Scientist: The target is a DUF371 domain-containing protein from Euryarchaeota.

Target sequence: MVREEEYLTAHGHPNVTATHRTTFEITKEDELSLAGSCIIAVGADKGALDLSRRFRDALHHPDCRLTTTLSCGPYEVQITSRGDPGLSLTHPTDLVWRRSSFTCGRTIGIYADRTARDLPREMITLLAGGADVCVLLVAEYFSPED

Starting minibinder: NAYRRREDELIERISDAQQEIRQLKRQLGAGPNEPVDPRTPQGREIARLERLIAETEAQLARLRAAAQ

Co-folded model of the target and the binder:
Amino acid sequence: MVREEEYLTAHGHPNVTATHRTTFEITKEDELSLAGSCIIAVGADKGALDLSRRFRDALHHPDCRLTTTLSCGPYEVQITSRGDPGLSLTHPTDLVWRRSSFTCGRTIGIYADRTARDLPREMITLLAGGADVCVLLVAEYFSPED
Amino acid sequence: NAYRRREDELIERISDAQQEIRQLKRQLGAGPNEPVDPRTPQGREIARLERLIAETEAQLARLRAAAQ
């Protein structure tokens, strides 16, 4: 079993609602309108393009499991999803997790078991108040040569 | 469920394209409803994304109609 980790930080924004049914997103951008119902945090220090070579290689493995841990104040939630060989990981500012298998340059996880509307509302309330969030990404896959 | 998976994919394609358009408009200093010069690289990409949204919305409408 190969395991690679990536860490990033971000913070909330007054317009965080986290009501999107099929995705959630974290972005390096500082702006968020109410139309951005998937965005849960802004001001991130990494977008998809910033992921380390080792981590992106792990995400490209066809058997990759991606576990995302969001920590905000006293609250913690894990999201289980998959990597995919088709993830380009080219977006300079955005990270997106999706319930579907749709991929684009911002997508880092597909088949996610939680989306924006599934996140704990107590955590979303803190994020709407501007709270910091810490994000741990763990990519794991089986390698017969480990 | 195949219907739900396909519907989710179409919804997500639309949302992704809309977000890309907002980001491109910010690069041009344009407001969300402000028309842009289609001759710039960003303006050409916005026009492409707008067509993609229209096509995808039509696919979504057909999918939902077939499920009734």
């Amino acid at each position: 079993m190969v395991r690679e980790e990536e860490y990033l930080t971000a913070h909330g924004h007054p317009n965080v609602t986290a009501t999107h049914r099929t995705t959630f997103e974290i972005t390096k951008e500082d702006e968020l309108s109410l139309a951005g119902s998937c965005i849960i945090a802004v001001g991130a220090d990494k977008g998809a393009l910033d992921l380390s070579r080792r981590f992106r290689d792990a995400l490209h493995h066809p058997d990759c499991r991606l576990t995302t841990t969001l920590s905000c104040g006293p609250y913690e939630v894990q999201i289980t999803s998959r990597g995919d060989p088709g993830l380009s990981l080219t977006h300079p500012t955005d990270l997106v997790w999706r319930r579907s298998s749709f991929t684009c340059g911002r997508t880092i996880g597909i088949y996610a078991d939680r989306t924006a509307r599934d996140l704990p509302r107590e955590m979303i309330t803190l994020l709407a108040g501007g709270a910091d969030v810490c994000v741990l990404l763990v990519a794991e896959y089986f390698s017969p040569e480990d | 469920n195949a219907y739900r998976r396909r519907e989710d994919e179409l919804i997500e394609r639309i949302s992704d394209a809309q977000q890309e358009i907002r980001q491109l408009k910010r690069q041009l200093g344009a407001g969300p409803n402000e028309p842009v010069d289609p001759r710039t690289p960003q303006g050409r990409e916005i026009a492409r994304l707008e067509r993609l949204i229209a096509e995808t919305e039509a696919q979504l409408a057909r999918l939902r109609a077939a499920a009734q």

All structures and binding outcomes here are computed predictions, not measurements.

The first trial combines E7W, D8Q and Q19H. Binder Glu7 pairs with target Arg21, Asp8 with target Arg21 and Arg99, and Gln19 hydrogen-bonds to target Glu25 and Asp94. Would this variant lose grip?

Colleague: Yes, its predicted grip loosens greatly, and no reliable binding arrangement emerges. Removing acids that face target arginines may contribute. The starting design remains our baseline.

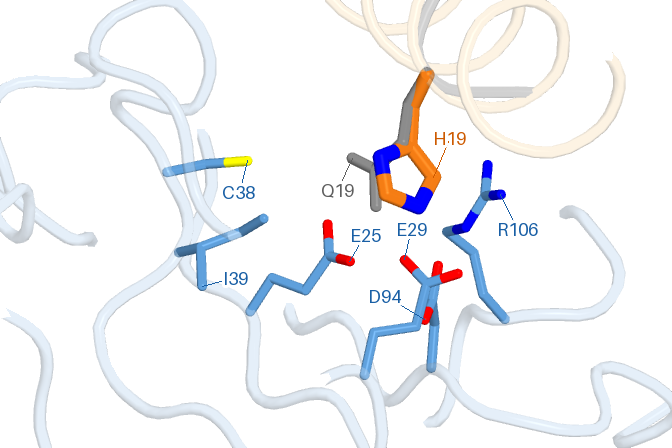
Q19H overlaid on the earlier pose, with the old side chain gray, the new one orange, and target residues, including Glu25 and Asp94, blue. Dashes in these pictures mark polar contacts in a single prediction; the text goes by what most predictions agree on, which may be fewer bonds.

Scientist: Predict the consequence of D8T with Q19F, again replacing the binder's acid beside target Arg99 and its amide beside target Glu25 and Asp94.

Colleague: Probably far weaker engagement, with the binder's placement uncertain. Threonine lacks the charge and phenylalanine the hydrogen-bonding group, so either could be responsible.

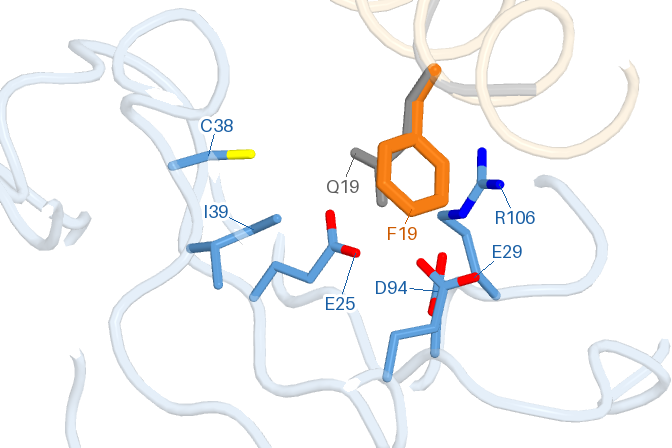
Q19F overlaid on the earlier pose, near target Glu25, Glu29 and Asp94.

Scientist: Binder Arg13 rests against target Phe102, Asp16 pairs with target Arg98 and Arg106, and Arg26 with target Glu29 and Glu31. Any penalty from R13F, D16L and R26Y?

Colleague: Yes, a large predicted penalty, with no dependable pose. I suspect that neutral replacements leave those charged target residues without suitable partners.

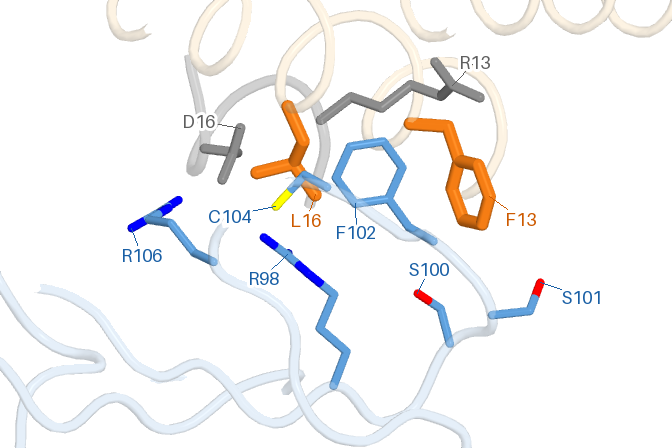
D16L and R13F near target Arg98, Phe102 and Arg106.

Scientist: What are D8M and Q19R likely to do? They replace the binder's salt bridges to target Arg21 and Arg99 and its hydrogen bonds to target Glu25 and Asp94.

Colleague: They're predicted to enhance binding, and this becomes the baseline. Binder Met8 lies against target Thr22, Arg99 and Ser100. Binder Arg19 forms salt bridges with target Glu25, Glu29 and Asp94. Matching that acidic cluster plausibly outweighs repulsion from nearby target Arg106, though neither edit is tested alone.

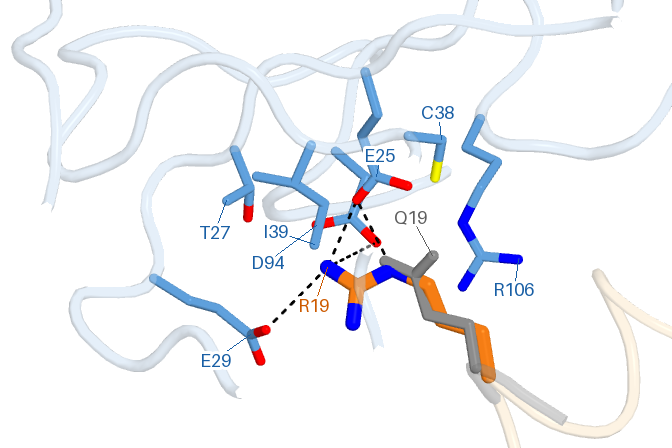
Q19R among target Glu25, Glu29, Asp94 and Arg106.

Scientist: What would you expect from R5G, R13Y and R19M? Binder Arg5 grazes target Tyr111, Arg13 contacts target Phe102, and Arg19 reaches that acidic cluster.

Colleague: Probably little change in predicted strength, so the baseline stays. Binder Gly5 has no lasting contact, Tyr13 meets target Ser101 and Phe102, and Met19 meets target His20 and Cys38. The binder sits differently, which may let new packing offset the lost salt bridges.

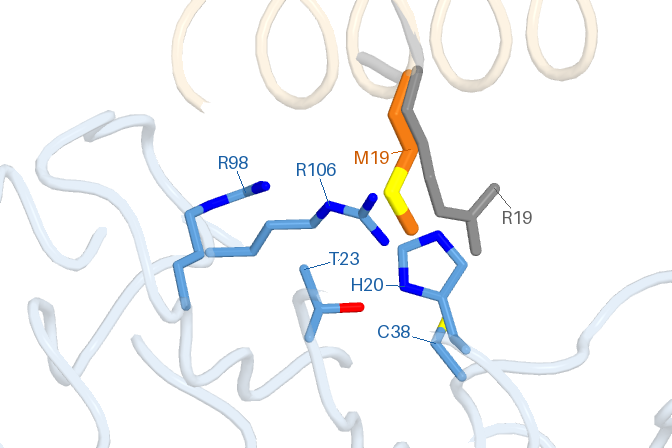
R19M near target His20 and Cys38, with the old binder overlaid on the new pose.

Scientist: Binder Glu9 hydrogen-bonds to target Ser101, Glu12 engages target Thr22, Arg98 and Ser100, and Gln23 bonds to target Glu29, His91, Asp94 and Arg106. Could E9Q, E12D and Q23R cost some grip?

Colleague: Yes, the modelled grip loosens sharply. Binder Gln9 and Asp12 keep their main partners, and Arg23 pairs with target Glu29 and Asp94. However, target Arg106 loses its hydrogen bond to binder position 23 and its backbone hydrogen bond with binder Asp16. Another positive charge near binder Arg19 may be unfavorable, but the contacts don't fully explain so large a drop.

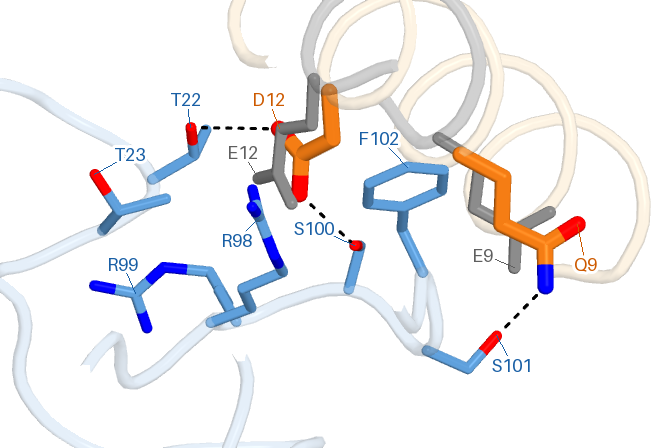
E12D and E9Q near target Thr22, Arg98 and Ser101.

Scientist: Binder Met8 touches target Thr22, Arg99 and Ser100, while Glu12 forms a salt bridge with target Arg98. Would a variant with M8N and E12Q lose grip?

Colleague: Yes, it's predicted to lose a great deal, and its position is unresolved. Glutamine keeps glutamate's size without its charge, so losing the pairing with target Arg98 is a reasonable suspect.

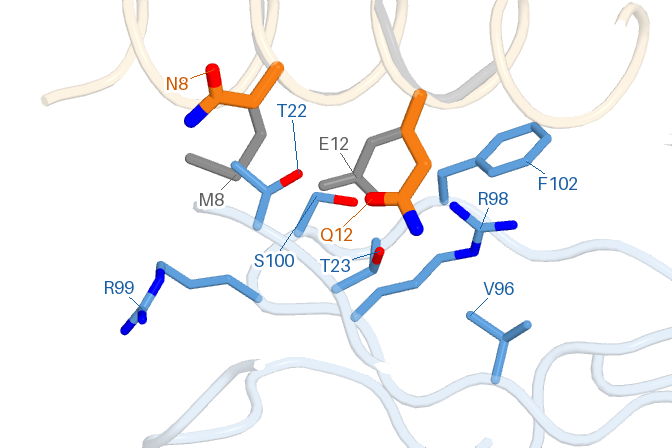
E12Q and M8N overlaid on the earlier pose, near target Thr22, Arg98 and Arg99.

Scientist: Predict the consequence of M8T, E20Q and R26A. Binder Met8 lies by target Arg99, Glu20 engages target His91 and Arg106, and Arg26 pairs with target Glu29 and Glu31.

Colleague: Much weaker engagement is expected, with no trustworthy pose. Neutralizing binder positions 20 and 26 may remove electrostatic support from that end of the helix.

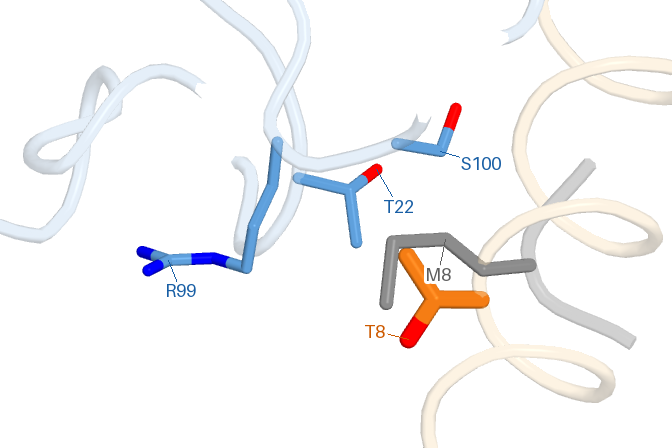
M8T beside target Thr22, Arg99 and Ser100.

Scientist: Any penalty from R5E, M8D and E12D? Binder Arg5 brushes target Tyr111, Met8 leans on target Arg99, and Glu12 bonds to target Thr22, Arg98 and Ser100.

Colleague: None; it's a large predicted bonus, and all three enter the baseline. Binder Asp8 regains a salt bridge to target Arg99, Asp12 keeps those bonds with a shorter side chain, and Glu5 only skims target Tyr111. Binder Asp16 loses its backbone hydrogen bond with target Arg106, and Glu20 its bond to target His91. A more negative helix probably suits this arginine-rich patch, though no single edit can take the credit.

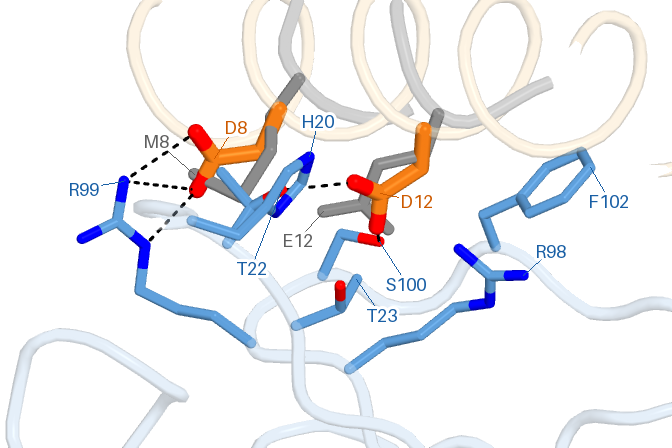
E12D and M8D near target Thr22, Arg98 and Arg99.

Scientist: What are E9H, R19H and Q23R likely to do? Binder Glu9 bonds to target Ser101, Arg19 pairs with the acidic cluster, and Gln23 links target Glu29, His91, Asp94 and Arg106.

Colleague: Likely diminish predicted binding greatly. Binder His9 touches target Phe102, His19 hydrogen-bonds to target Asp94 without salt bridges, and Arg23 makes only glancing contact. Binder Glu20 also loses its salt bridge to target Arg106. The thinning of this polar network probably explains the loss.

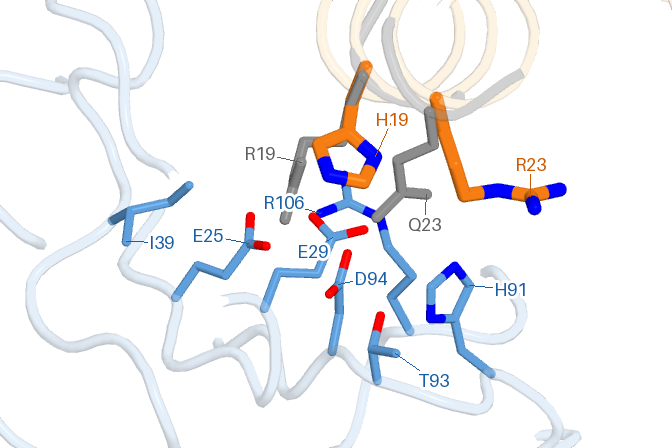
R19H and Q23R near target Glu29, His91 and Asp94.

Scientist: Could Q23H and R26K cost some grip? Binder Gln23 has that same hydrogen-bond network, and Arg26 currently pairs with target Glu29.

Colleague: No, the predicted grip stays about as before, and the baseline is unchanged. Binder His23 hydrogen-bonds to target Glu29 and Asp94, and Lys26 keeps the salt bridge. Similar chemistry seems to suffice, even though binder Glu20 loses its pairing with target Arg106.

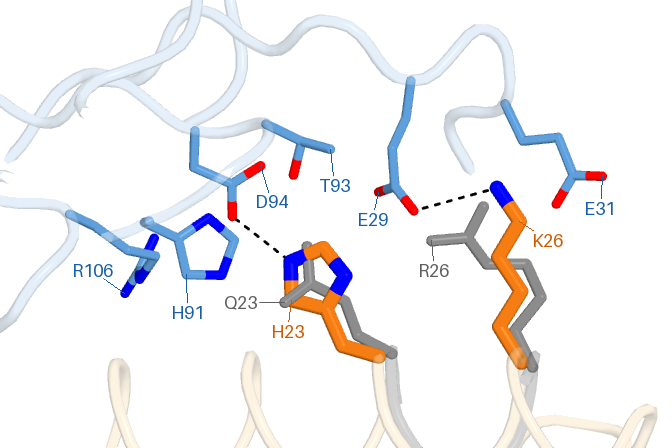
Q23H and R26K near target Glu29, Glu31 and Asp94.

Scientist: Predict the consequence of E9H and Q23Y, replacing the binder's hydrogen-bond partner for target Ser101 and its amide beside target His91.

Colleague: Probably no real change in engagement, so neither is kept. Binder His9 rests against target Phe102, and Tyr23 against target His91 and Pro92. Binder Asp16 and Glu20 recover their lost hydrogen bonds, and Arg26 gains a salt bridge to target Asp30. These gains may balance the bonds given up.

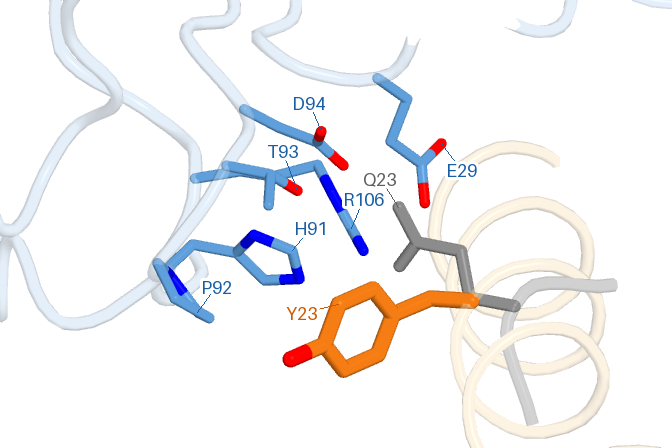
Q23Y beside target His91 and Pro92.

Scientist: Binder Arg4 sits near the like-charged target Arg99, Ile11 lightly touches target Thr22, and Gln23 holds its network around target Asp94. Any penalty from R4V, I11V and Q23S?

Colleague: Yes, a heavy computed penalty. Neither binder valine keeps steady contact, and Ser23 bonds only to target Glu29. Serine seems too short to span the site, though the valines could also contribute.

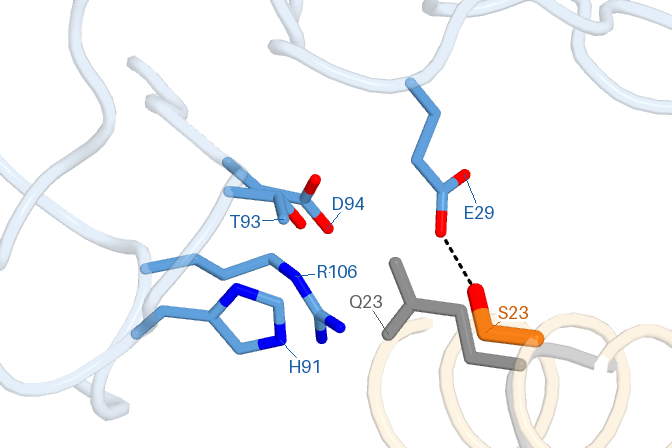
Q23S near target Glu29, His91 and Asp94.

Scientist: What are D12V, R13L and Q23F likely to do? Binder Asp12 bonds to target Thr22, Arg98 and Ser100, Arg13 lies against target Phe102, and Gln23 bonds around target His91.

Colleague: Likely diminish binding severely, with no settled pose predicted. Since tyrosine is tolerated at binder position 23, I suspect the loss of binder Asp12 more than the added ring: valine's side chain offers neither charge nor hydrogen bonds.

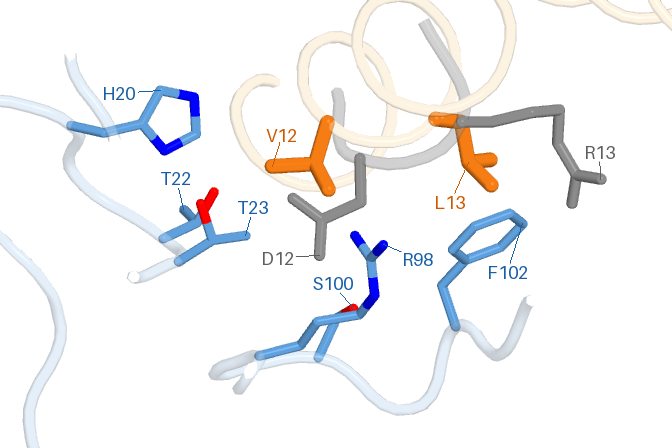
D12V and R13L near target Thr22, Arg98 and Phe102.

Scientist: What would you expect from S15R, E20K and R26L? Binder Ser15 just reaches target His20, Glu20 pairs with target Arg106, and Arg26 with target Glu29.

Colleague: I'd expect much weaker binding, and the binder can't be placed reliably. Binder Lys20 would present a positive charge to target Arg106, while Leu26 cannot form a salt bridge. Both may hurt, as might the bulk of binder Arg15.

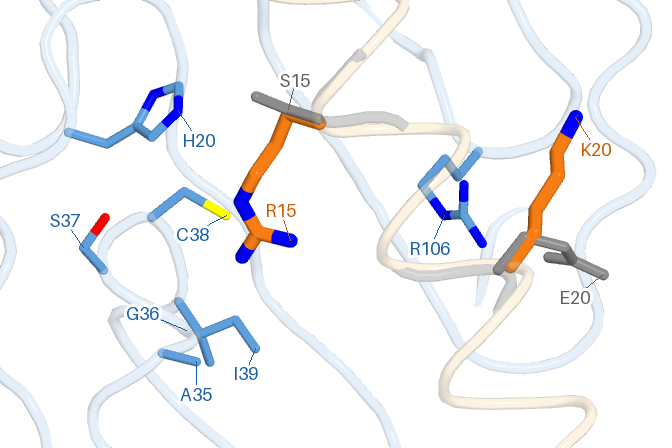
S15R and E20K overlaid on the earlier pose, near target His20 and Arg106.

Scientist: Could E9L, E20D and R26K cost some grip? The old binder residues bond to target Ser101, Arg106 and Glu29, respectively.

Colleague: No, the predicted grip tightens, and this becomes the baseline. Binder Leu9 nestles against target Ser100, Ser101 and Phe102, Asp20 keeps the salt bridge to target Arg106, and Lys26 pairs with target Glu29 and Glu31. The gain may come from adding packing while preserving the charge pairs.

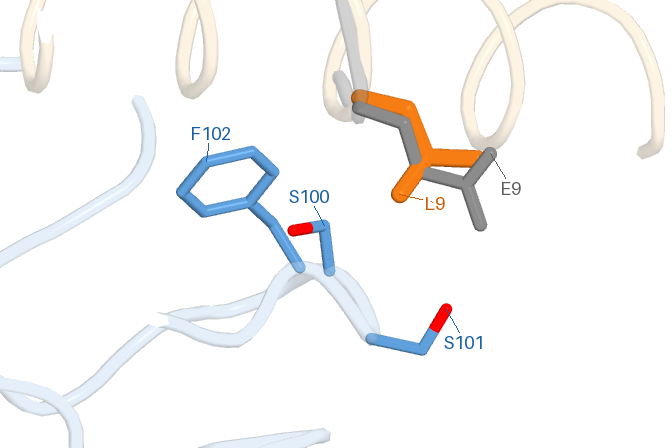
E9L beside target Ser100, Ser101 and Phe102.

Scientist: Binder Glu5 now hydrogen-bonds to target Ser101, Asp16 pairs with target Arg98 and Arg106, and Arg19 with the acidic cluster. Would E5Q, D16G and R19Q loosen the grip?

Colleague: Yes, drastically in the prediction, leaving no credible pose. The edits remove charges facing both basic and acidic target patches, and glycine may also destabilize the helix.

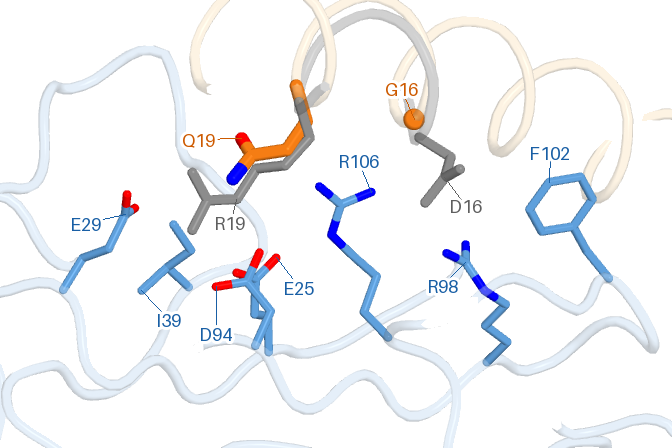
R19Q and D16G overlaid on the earlier pose, near target Asp94, Arg98 and Arg106.

Scientist: Predict the consequence of E5L, D8W and D12Q. These binder acids engage target Ser101, Arg99 and Arg98, respectively.

Colleague: Probably far weaker engagement, with no clear docking arrangement. Stripping away the acids that face the target's arginines is a likely cause, and tryptophan may be hard to accommodate.

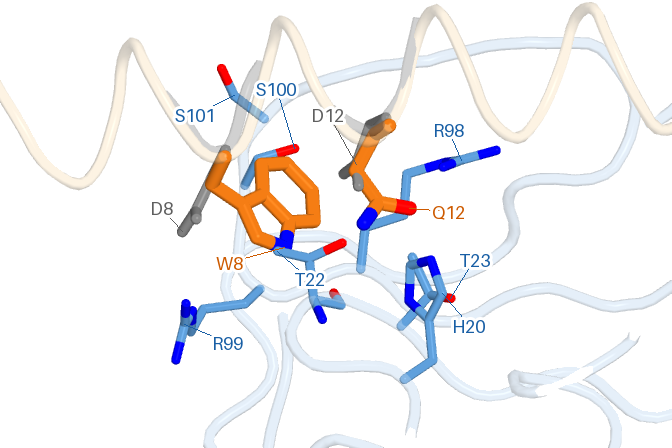
D12Q and D8W overlaid on the earlier pose, near target Thr22, Arg98 and Arg99.

Scientist: Any penalty from E5S, I11S and D12Y? Binder Glu5 bonds to target Ser101, Ile11 rests on target Thr22, and Asp12 bonds to target Thr22, Arg98 and Ser100.

Colleague: Yes, a large predicted penalty, and the pose is uncertain. Tyrosine puts a bulky neutral ring where a small acid fits, which may disrupt the site, although the serines could share the blame.

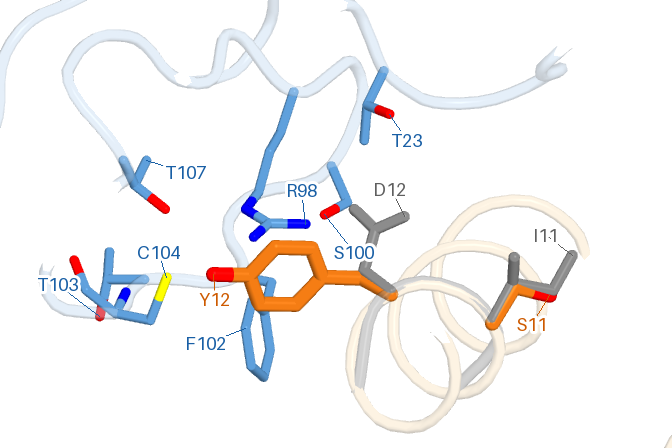
D12Y and I11S overlaid on the earlier pose, near target Arg98, Ser100 and Phe102.

Scientist: Which design comes out best overall?

Colleague: The baseline carrying R5E, E9L, E12D, Q19R, E20D and R26K, with binder position 8 back at aspartate. Its predicted binding is far better than the start's, and its interface is modelled with confidence.

Final sequence: NAYREREDLLIDRISDAQRDIRQLKKQLGAGPNEPVDPRTPQGREIARLERLIAETEAQLARLRAAAQ

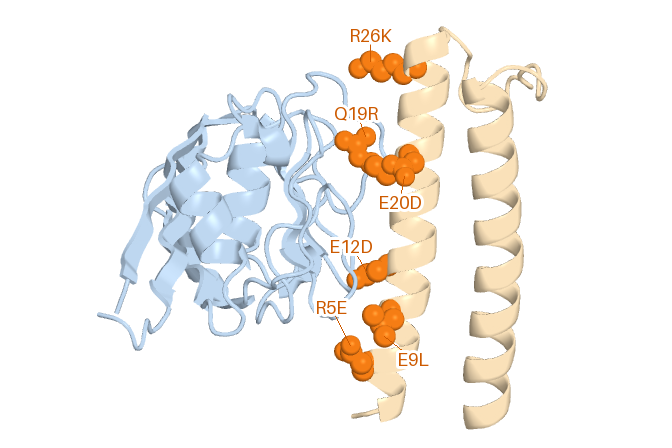
The final complex, with the target pale blue, the binder pale orange, and side chains that differ from the start as orange spheres.

Scientist: So what does this target want from a binder?

Colleague: The predictions favor a helix whose charges complement the target's along its length. Acids at binder positions 8, 12, 16 and 20 meet target Arg99, Arg98 and Arg106. Position 12 has the most consistent evidence, since every variant without an acid there fares far worse, whereas position 8 also accepts methionine.

Facing the target's acidic patch, they favor binder Arg19 and lysine or arginine at 26. Glutamine suits binder position 23, with histidine or tyrosine tolerated. Binder Leu9 and Arg13 supply packing against target Phe102, and binder Ile11 against target Thr22, while binder Glu5 and Glu7 add polar contacts to target Ser101 and Arg21.

The predictions argue against removing the acids at binder positions 12, 16 and 20, making 26 neutral, or putting arginine or serine at 23. Because every trial combines edits, each of these preferences remains an inference.